Tuning an antibody against an SgcJ/EcaC family oxidoreductase

The starting design is an antibody Fv with a heavy chain (HC) and a light chain (LC), modelled against an SgcJ/EcaC family oxidoreductase, or possibly one domain of it. Every structure and outcome here is a computer prediction, and none has been confirmed by experiment.

Target sequence: MDAEALVDRFVAAWSRLDADELAGYFAEDAVYHNIPIMPVSGRAAIRDFIAAFVEPYSGAHFTVHRQAANGNVVLNERTDTFTFADGGTLDILVTGVFEIENGEIRAWRDYFDLTAVTDALAEHAAPATPGNA

Starting design: VH: DVQLQESGPSLVKPSQTLSLTCSVTGDSNTNYVISWIRKFPGNRLEYMGYVLNDEDKYYNPSLKSRISITRDTSKNQYYLDLNSVTTEDTATYYCANLYRGYWGQGTLVTVSA VL: DIVLTQSPATLSVTPGNSVSLSCRASQSVLNFLHWYQQKSHESPRLLIKATTVRLSGIPSRFSGSGSGTDFTLSINSVETEDFGMYFCQQSLQLPLTFGGGTKLEIK

Folding the sequences together gives this model.
Amino acid sequence: MDAEALVDRFVAAWSRLDADELAGYFAEDAVYHNIPIMPVSGRAAIRDFIAAFVEPYSGAHFTVHRQAANGNVVLNERTDTFTFADGGTLDILVTGVFEIENGEIRAWRDYFDLTAVTDALAEHAAPATPGNA
Amino acid sequence: DVQLQESGPSLVKPSQTLSLTCSVTGDSNTNYVISWIRKFPGNRLEYMGYVLNDEDKYYNPSLKSRISITRDTSKNQYYLDLNSVTTEDTATYYCANLYRGYWGQGTLVTVSA
Amino acid sequence: DIVLTQSPATLSVTPGNSVSLSCRASQSVLNFLHWYQQKSHESPRLLIKATTVRLSGIPSRFSGSGSGTDFTLSINSVETEDFGMYFCQQSLQLPLTFGGGTKLEIK
Repeated sequence: MDAEALVDRFVAAWSRLDADELAGYFAEDAVYHNIPIMPVSGRAAIRDFIAAFVEPYSGAHFTVHRQAANGNVVLNERTDTFTFADGGTLDILVTGVFEIENGEIRAWRDYFDLTAVTDALAEHAAPATPGNA
Repeated sequence: DVQLQESGPSLVKPSQTLSLTCSVTGDSNTNYVISWIRKFPGNRLEYMGYVLNDEDKYYNPSLKSRISITRDTSKNQYYLDLNSVTTEDTATYYCANLYRGYWGQGTLVTVSA
Repeated sequence: DIVLTQSPATLSVTPGNSVSLSCRASQSVLNFLHWYQQKSHESPRLLIKATTVRLSGIPSRFSGSGSGTDFTLSINSVETEDFGMYFCQQSLQLPLTFGGGTKLEIK
């Protein structure tokens, strides 16, 4: 499978918010690293991480603005939009690097501003209840 | 099963370098994220940092430039070096794979003249 | 750094009764909050990961709840083997941080 085609399908799959489906794109010993935080190693751990991360959202949509590949390495610039149950949204501007091997994601690194994300989450919950996850 | 085990000196003099080894056995997977954590007298836990590889590692800013965490993939070993120690570095030191919940047994290091 | 504040510092309970341990974060950690048990001269033992997920081999009397900044570890019908220290730990932001702990002791 073409590395870009695999990444395109993976990005689109996020709209289903299915941690088992998403984890199935990764190699067994893959590394998923949201660069501002600690990396997650192994498909099972990656599945658990994704499940925990997506739990507060009712929707997701990743918009790819630019994408390029060099062999088995795919890079993209995108906006990842997550929708809360109350209809509010979180937009994250991200640059990602994907290393594809044997039709699976062996490494995925996302570069983004964590402070912008945590500030947006705090503001979403601010005047009401502390349950802003 | 997977086992993590810390080894190294139990007594280090002030101003010296504290050097510890974490050995991982029971798994041929070498793609581990290994963290070092220490527990001070009084039960306070401090996260020291992690290593995945030479390009993907993290050191707690509270340790400034005193800390180095490295790995040897051929031996499946991970190393902690803490320079210029003082008596305030006396603690039990643990290596861990935090996502999997694997912890070593811990090793008490006393810094004393 | 994200500060985790655990309360109470000490909790005395008669075996058979149920207890709740609190962990409060200084800012949201989403659901990236984990619970450990540590007995004297032992390593921390991971009980609950990601707020609610009990690890294999952990008795069903342990459960976790909460989100964002307020988290609870519940122990239904405490047994004598449950006495010891309990720590929460967040994994959203580096450096990872631990709470100061709650000591669970026999009344």

Numbering runs sequentially along each chain rather than following an antibody scheme. Binder residues carry HC or LC, and all others belong to the target.

The Fv sits over a greasy target loop, with HC V33, HC Y50, HC Y99, LC L94 and LC L96 gathered around I37, M38, P39 and V40. On one side, HC N31 hydrogen-bonds to the D29 backbone and to S41, and HC D56 to H33. On the other, LC F32 rests against helical F49, A52 and F53, while LC K49 forms a salt bridge with D48.

Variant 1. With HC L98N, the binder is predicted to bind about as strongly as the starting design. This CDR-H3 leucine only grazes M38, and so does the asparagine, so there seems to be little packing to lose. The starting design stays.

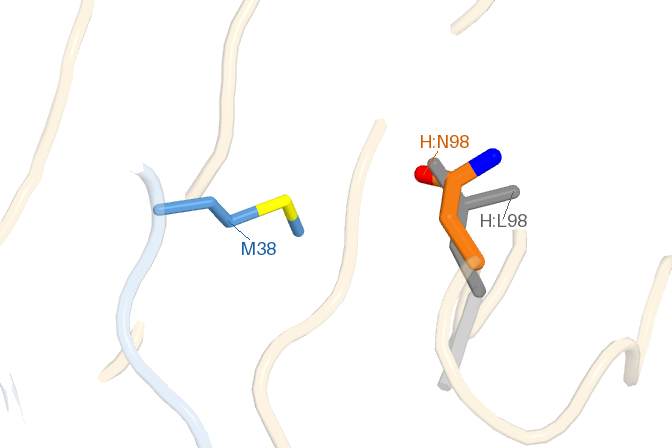
HC L98N beside target M38, with the old side chain gray, the new one orange and the target blue, as in all the close-ups. These views use one predicted model apiece and draw its polar contacts as dashes; the text follows the consensus of the predictions, so the two can differ.

Variant 2. Compared with the starting design, HC N31I + LC S28N shows a predicted loss of affinity. Isoleucine cannot replace the CDR-H1 asparagine's hydrogen bond to the D29 backbone, and the link to S41 goes too. HC V33 and HC Y99 also slip off M38. LC N28 merely brushes the helix around T118, so the lost HC contacts are the likelier cause, and the pair is dropped.

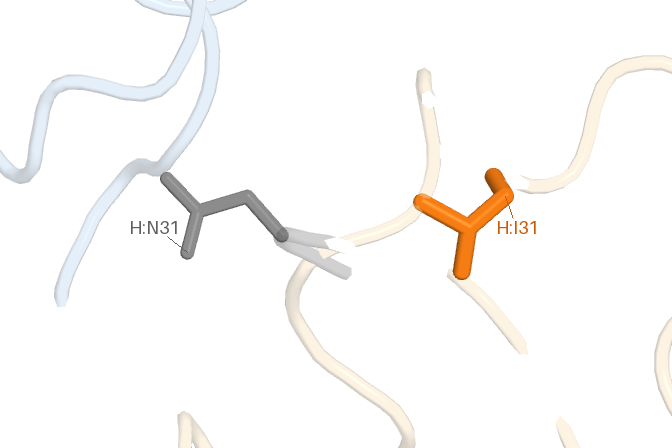
HC N31I, with the old binder laid onto the new pose and no target residue close enough to draw.

Variant 3. The modelled interaction of LC L92M gains strength over the starting design. The CDR-L3 leucine lightly touches I37, L114 and T118, and the longer, more flexible methionine also reaches L121. That may suit this mostly nonpolar patch, though such faint contacts explain little. This becomes the best design so far.

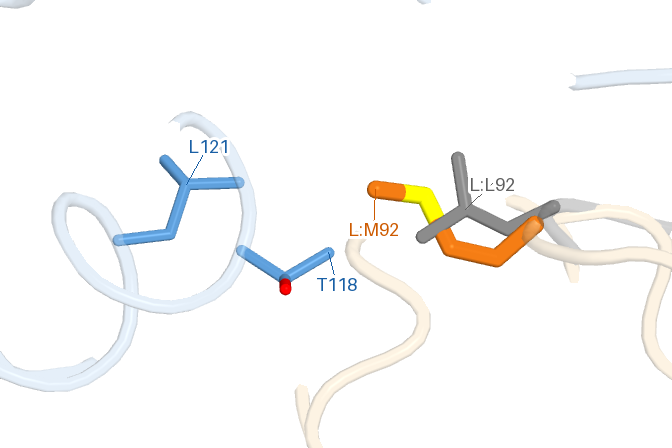
LC L92M near target T118 and L121.

Variant 4. HC Y99A + LC N31F is predicted to bind more weakly than the best design so far. The CDR-H3 tyrosine covers M38, V40 and F49, whereas alanine just grazes A45. In CDR-L1, phenylalanine lies against A52 and E55 but gives up the hydrogen bond to the A52 backbone. Either loss could matter, and neither substitution is kept.

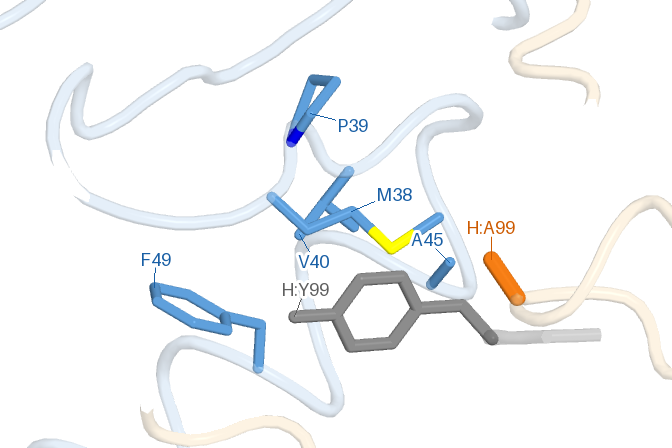
HC Y99A with target M38, P39, V40, A45 and F49.

Variant 5. Against the best design so far, LC Q27H + LC L94F shows lower computed affinity. LC H27 loses a faint contact with T118. In CDR-L3, the phenylalanine spreads from I37 onto P36 and M38, but HC Y50 loses its hold on M38. The larger ring may crowd that neighbour, and the pair is set aside.

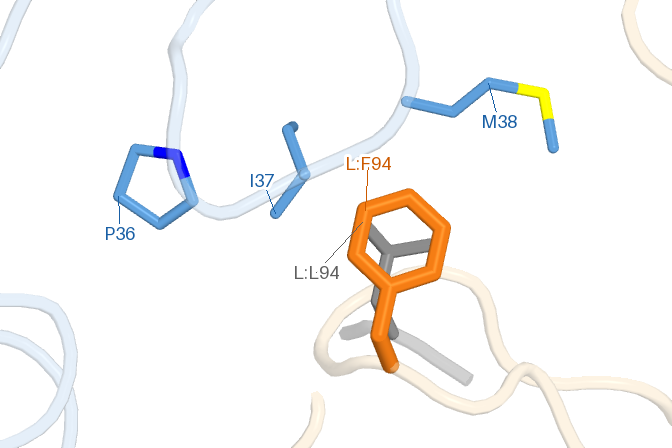
LC L94F with target P36, I37 and M38.

Variant 6. HC L98N, now on the LC L92M background, roughly keeps the predicted strength of the best design so far. Here the leucine does rest on M38, while asparagine hardly reaches it. That contact appears dispensable, perhaps because other residues also cover M38. The best design so far is unchanged.

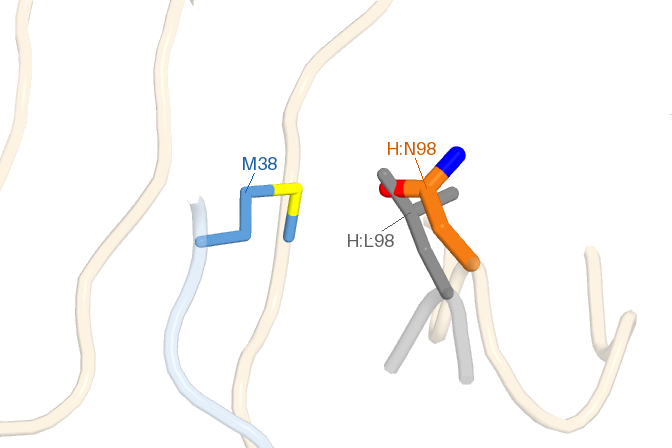
HC L98N next to target M38.

Variant 7. HC Y99M + LC L94M is expected to bind about as strongly as the best design so far. HC M99 holds M38 and V40 but loses F49, while LC M94 keeps I37 and adds M38. Flexible hydrophobic side chains seem acceptable here, although a gain could be masking a loss. Neither is carried forward.

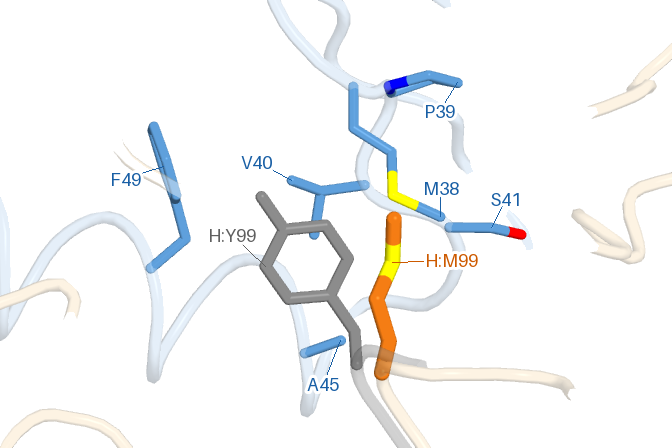
HC Y99M among target M38, P39, V40, S41, A45 and F49.

Variant 8. Relative to the best design so far, HC D56F + HC Y58D + HC L98N shows a predicted gain in affinity. In CDR-H2, HC F56 trades a hydrogen bond to H33 for packing against H33, I35 and R109, and HC L52 picks up P39. An aromatic ring can lie well against histidine and arginine. HC position 58 has no steady contact either way, and HC N98 again only skims M38. The ring is the most plausible contributor, but it is not isolated, and all three are kept.

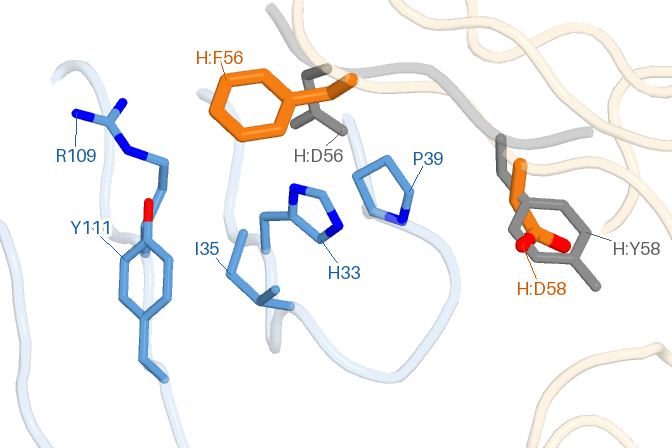
HC D56F and HC Y58D with target H33, I35, P39, R109 and Y111.

Variant 9. The predicted interaction of HC V33F + LC N31R + LC F32K is far weaker than that of the best design so far. No reliable binding position emerges, so the new contacts are unknown. The original residues cover M38 and P39, hydrogen-bond to the A52 backbone, and cover F49 and F53, respectively. Extra bulk at the loop and positive charge beside the greasy helix are both plausible culprits. All three are discarded.

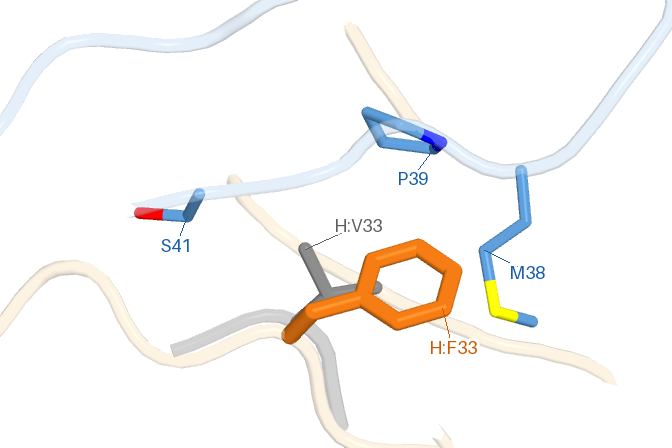
HC V33F near target M38, P39 and S41, with the variant laid onto the earlier design's pose.

Variant 10. HC T30E + HC R100L is predicted to bind more strongly than the best design so far. In CDR-H1, glutamate reaches A45, where threonine had no steady contact. HC N29 now lies against E28 and D29 and hydrogen-bonds to the E28 backbone, while HC N31 lets go of S41 and HC Y99 of A45 and D48. HC position 100 makes no steady contact before or after. A resettled CDR-H1 may explain the gain, though either substitution could drive it, and both are carried forward.

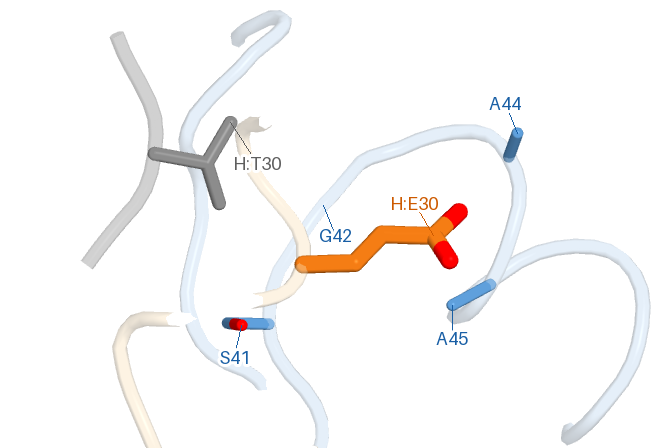
HC T30E with target S41, G42, A44 and A45, with the old binder laid onto the new pose.

Variant 11. Compared with the best design so far, HC S35D + HC Y50Q + LC N31G shows a large predicted loss of affinity. HC Q50 keeps M38 but loses the tyrosine's P39 contact and hydrogen bond to H33. HC D35 no longer brushes M38, LC G31 gives up the A52 hydrogen bond, and HC N29 leaves E28 and D29. A few new contacts elsewhere apparently cannot compensate, and the set is dropped.

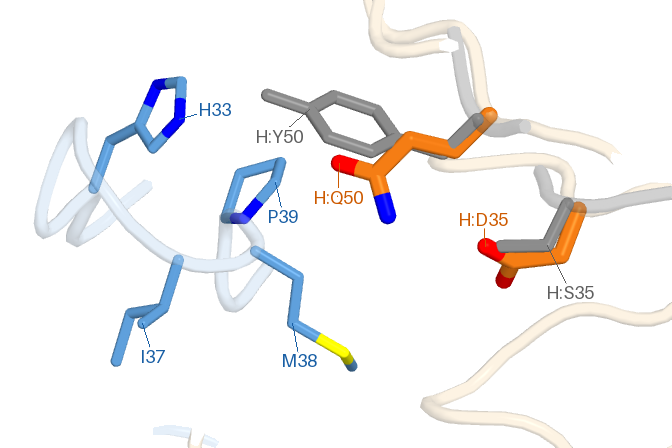
HC Y50Q and HC S35D with target H33, I37, M38 and P39.

Variant 12. The modelled interaction of HC N29Y + LC Q93R is about as strong as that of the best design so far. The tyrosine stays against E28 and D29 but loses hydrogen bonds to E28 and G42. In CDR-L3, arginine turns light touches into packing on L114 and a hydrogen bond to T118. These effects may cancel, and neither substitution is adopted.

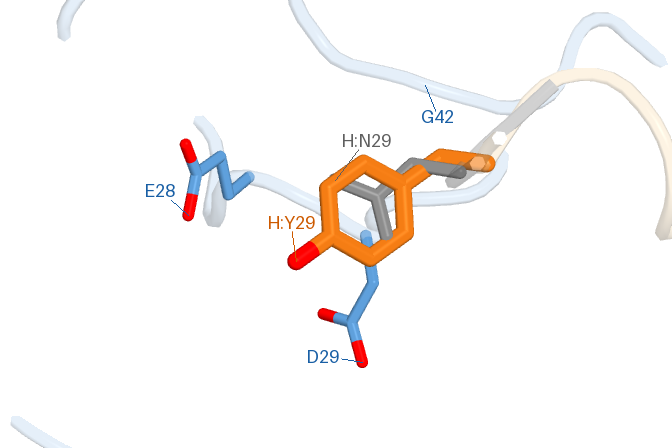
HC N29Y with target E28, D29 and G42.

Variant 13. HC S35T + LC F32K + LC L94V is expected to bind more weakly than the best design so far. HC T35 still skims M38 and LC V94 still meets I37, but LC K32 scarcely reaches F49 and F53. HC N29 also loses E28 and S41, as HC N31 moves in. Losing the aromatic cluster is a likely cost, though it is not tested alone. None is kept.

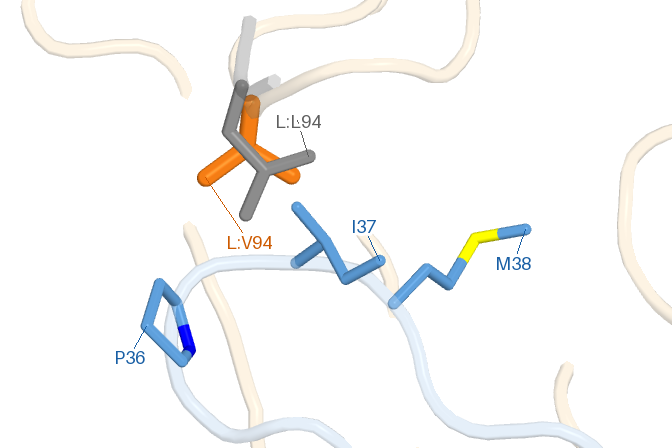
LC L94V with target P36, I37 and M38.

Variant 14. Against the best design so far, HC Y50Q + HC L52F + HC F56L shows a large drop in predicted affinity. The binder shifts, leaving HC Q50 and HC L56 without steady contacts and moving HC position 52 from V31 and P39 to S41. CDR-H2 thus loses its grip around H33, and new LC contacts with I37 and T118 do not seem to make up for it. These substitutions are dropped.

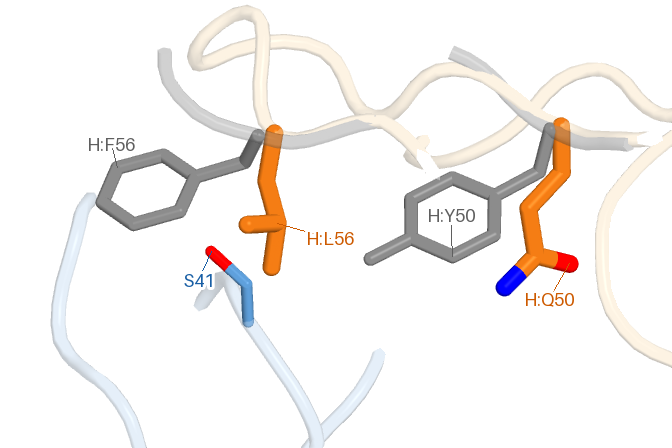
HC F56L and HC Y50Q with target S41, with the old binder laid onto the new pose.

The overall best is variant 10, carrying HC T30E + HC D56F + HC Y58D + HC L98N + HC R100L + LC L92M. It is predicted to bind far more strongly than the starting design, with a confidently modelled interface.

Final design: VH: DVQLQESGPSLVKPSQTLSLTCSVTGDSNENYVISWIRKFPGNRLEYMGYVLNDEFKDYNPSLKSRISITRDTSKNQYYLDLNSVTTEDTATYYCANNYLGYWGQGTLVTVSA VL: DIVLTQSPATLSVTPGNSVSLSCRASQSVLNFLHWYQQKSHESPRLLIKATTVRLSGIPSRFSGSGSGTDFTLSINSVETEDFGMYFCQQSMQLPLTFGGGTKLEIK

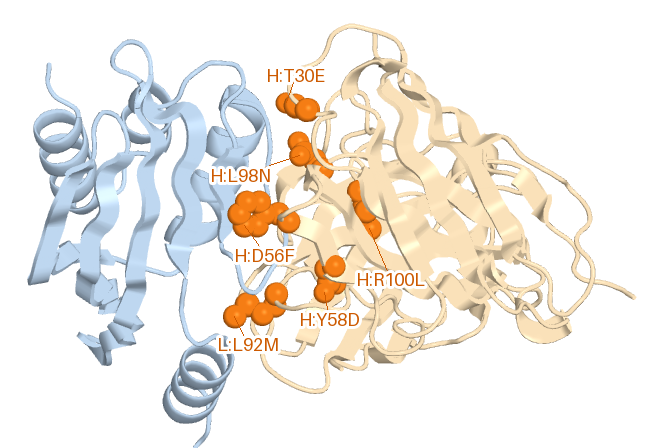
The final complex, with the target pale blue, the binder pale orange and side chains that differ from the start as orange spheres.

So what does this target want? The predictions favor hydrophobic cover over its I37 to V40 loop: valine at HC 33, tyrosine at HC 50, tyrosine or perhaps methionine at HC 99, and leucine or methionine at LC 94. Beside the loop, they favor leucine at HC 52, an aromatic ring at HC 56 against H33, I35 and R109, another at LC 32 against F49 and F53, and methionine at LC 92.

Polar contacts frame this core. In the final model, HC N29 hydrogen-bonds to the E28 backbone, HC N98 to S41 and LC N31 to the A52 backbone, while LC K49 pairs with D48 and HC E30 rests on A45.

The predictions argue against trimming the aromatics at HC 50, HC 56 and HC 99, adding rings at HC 33, HC 52 or LC 94, putting lysine at LC 32, and replacing the asparagine at HC 31 or LC 31. Each of these comes with other substitutions, so the warnings apply most firmly to the combinations tried.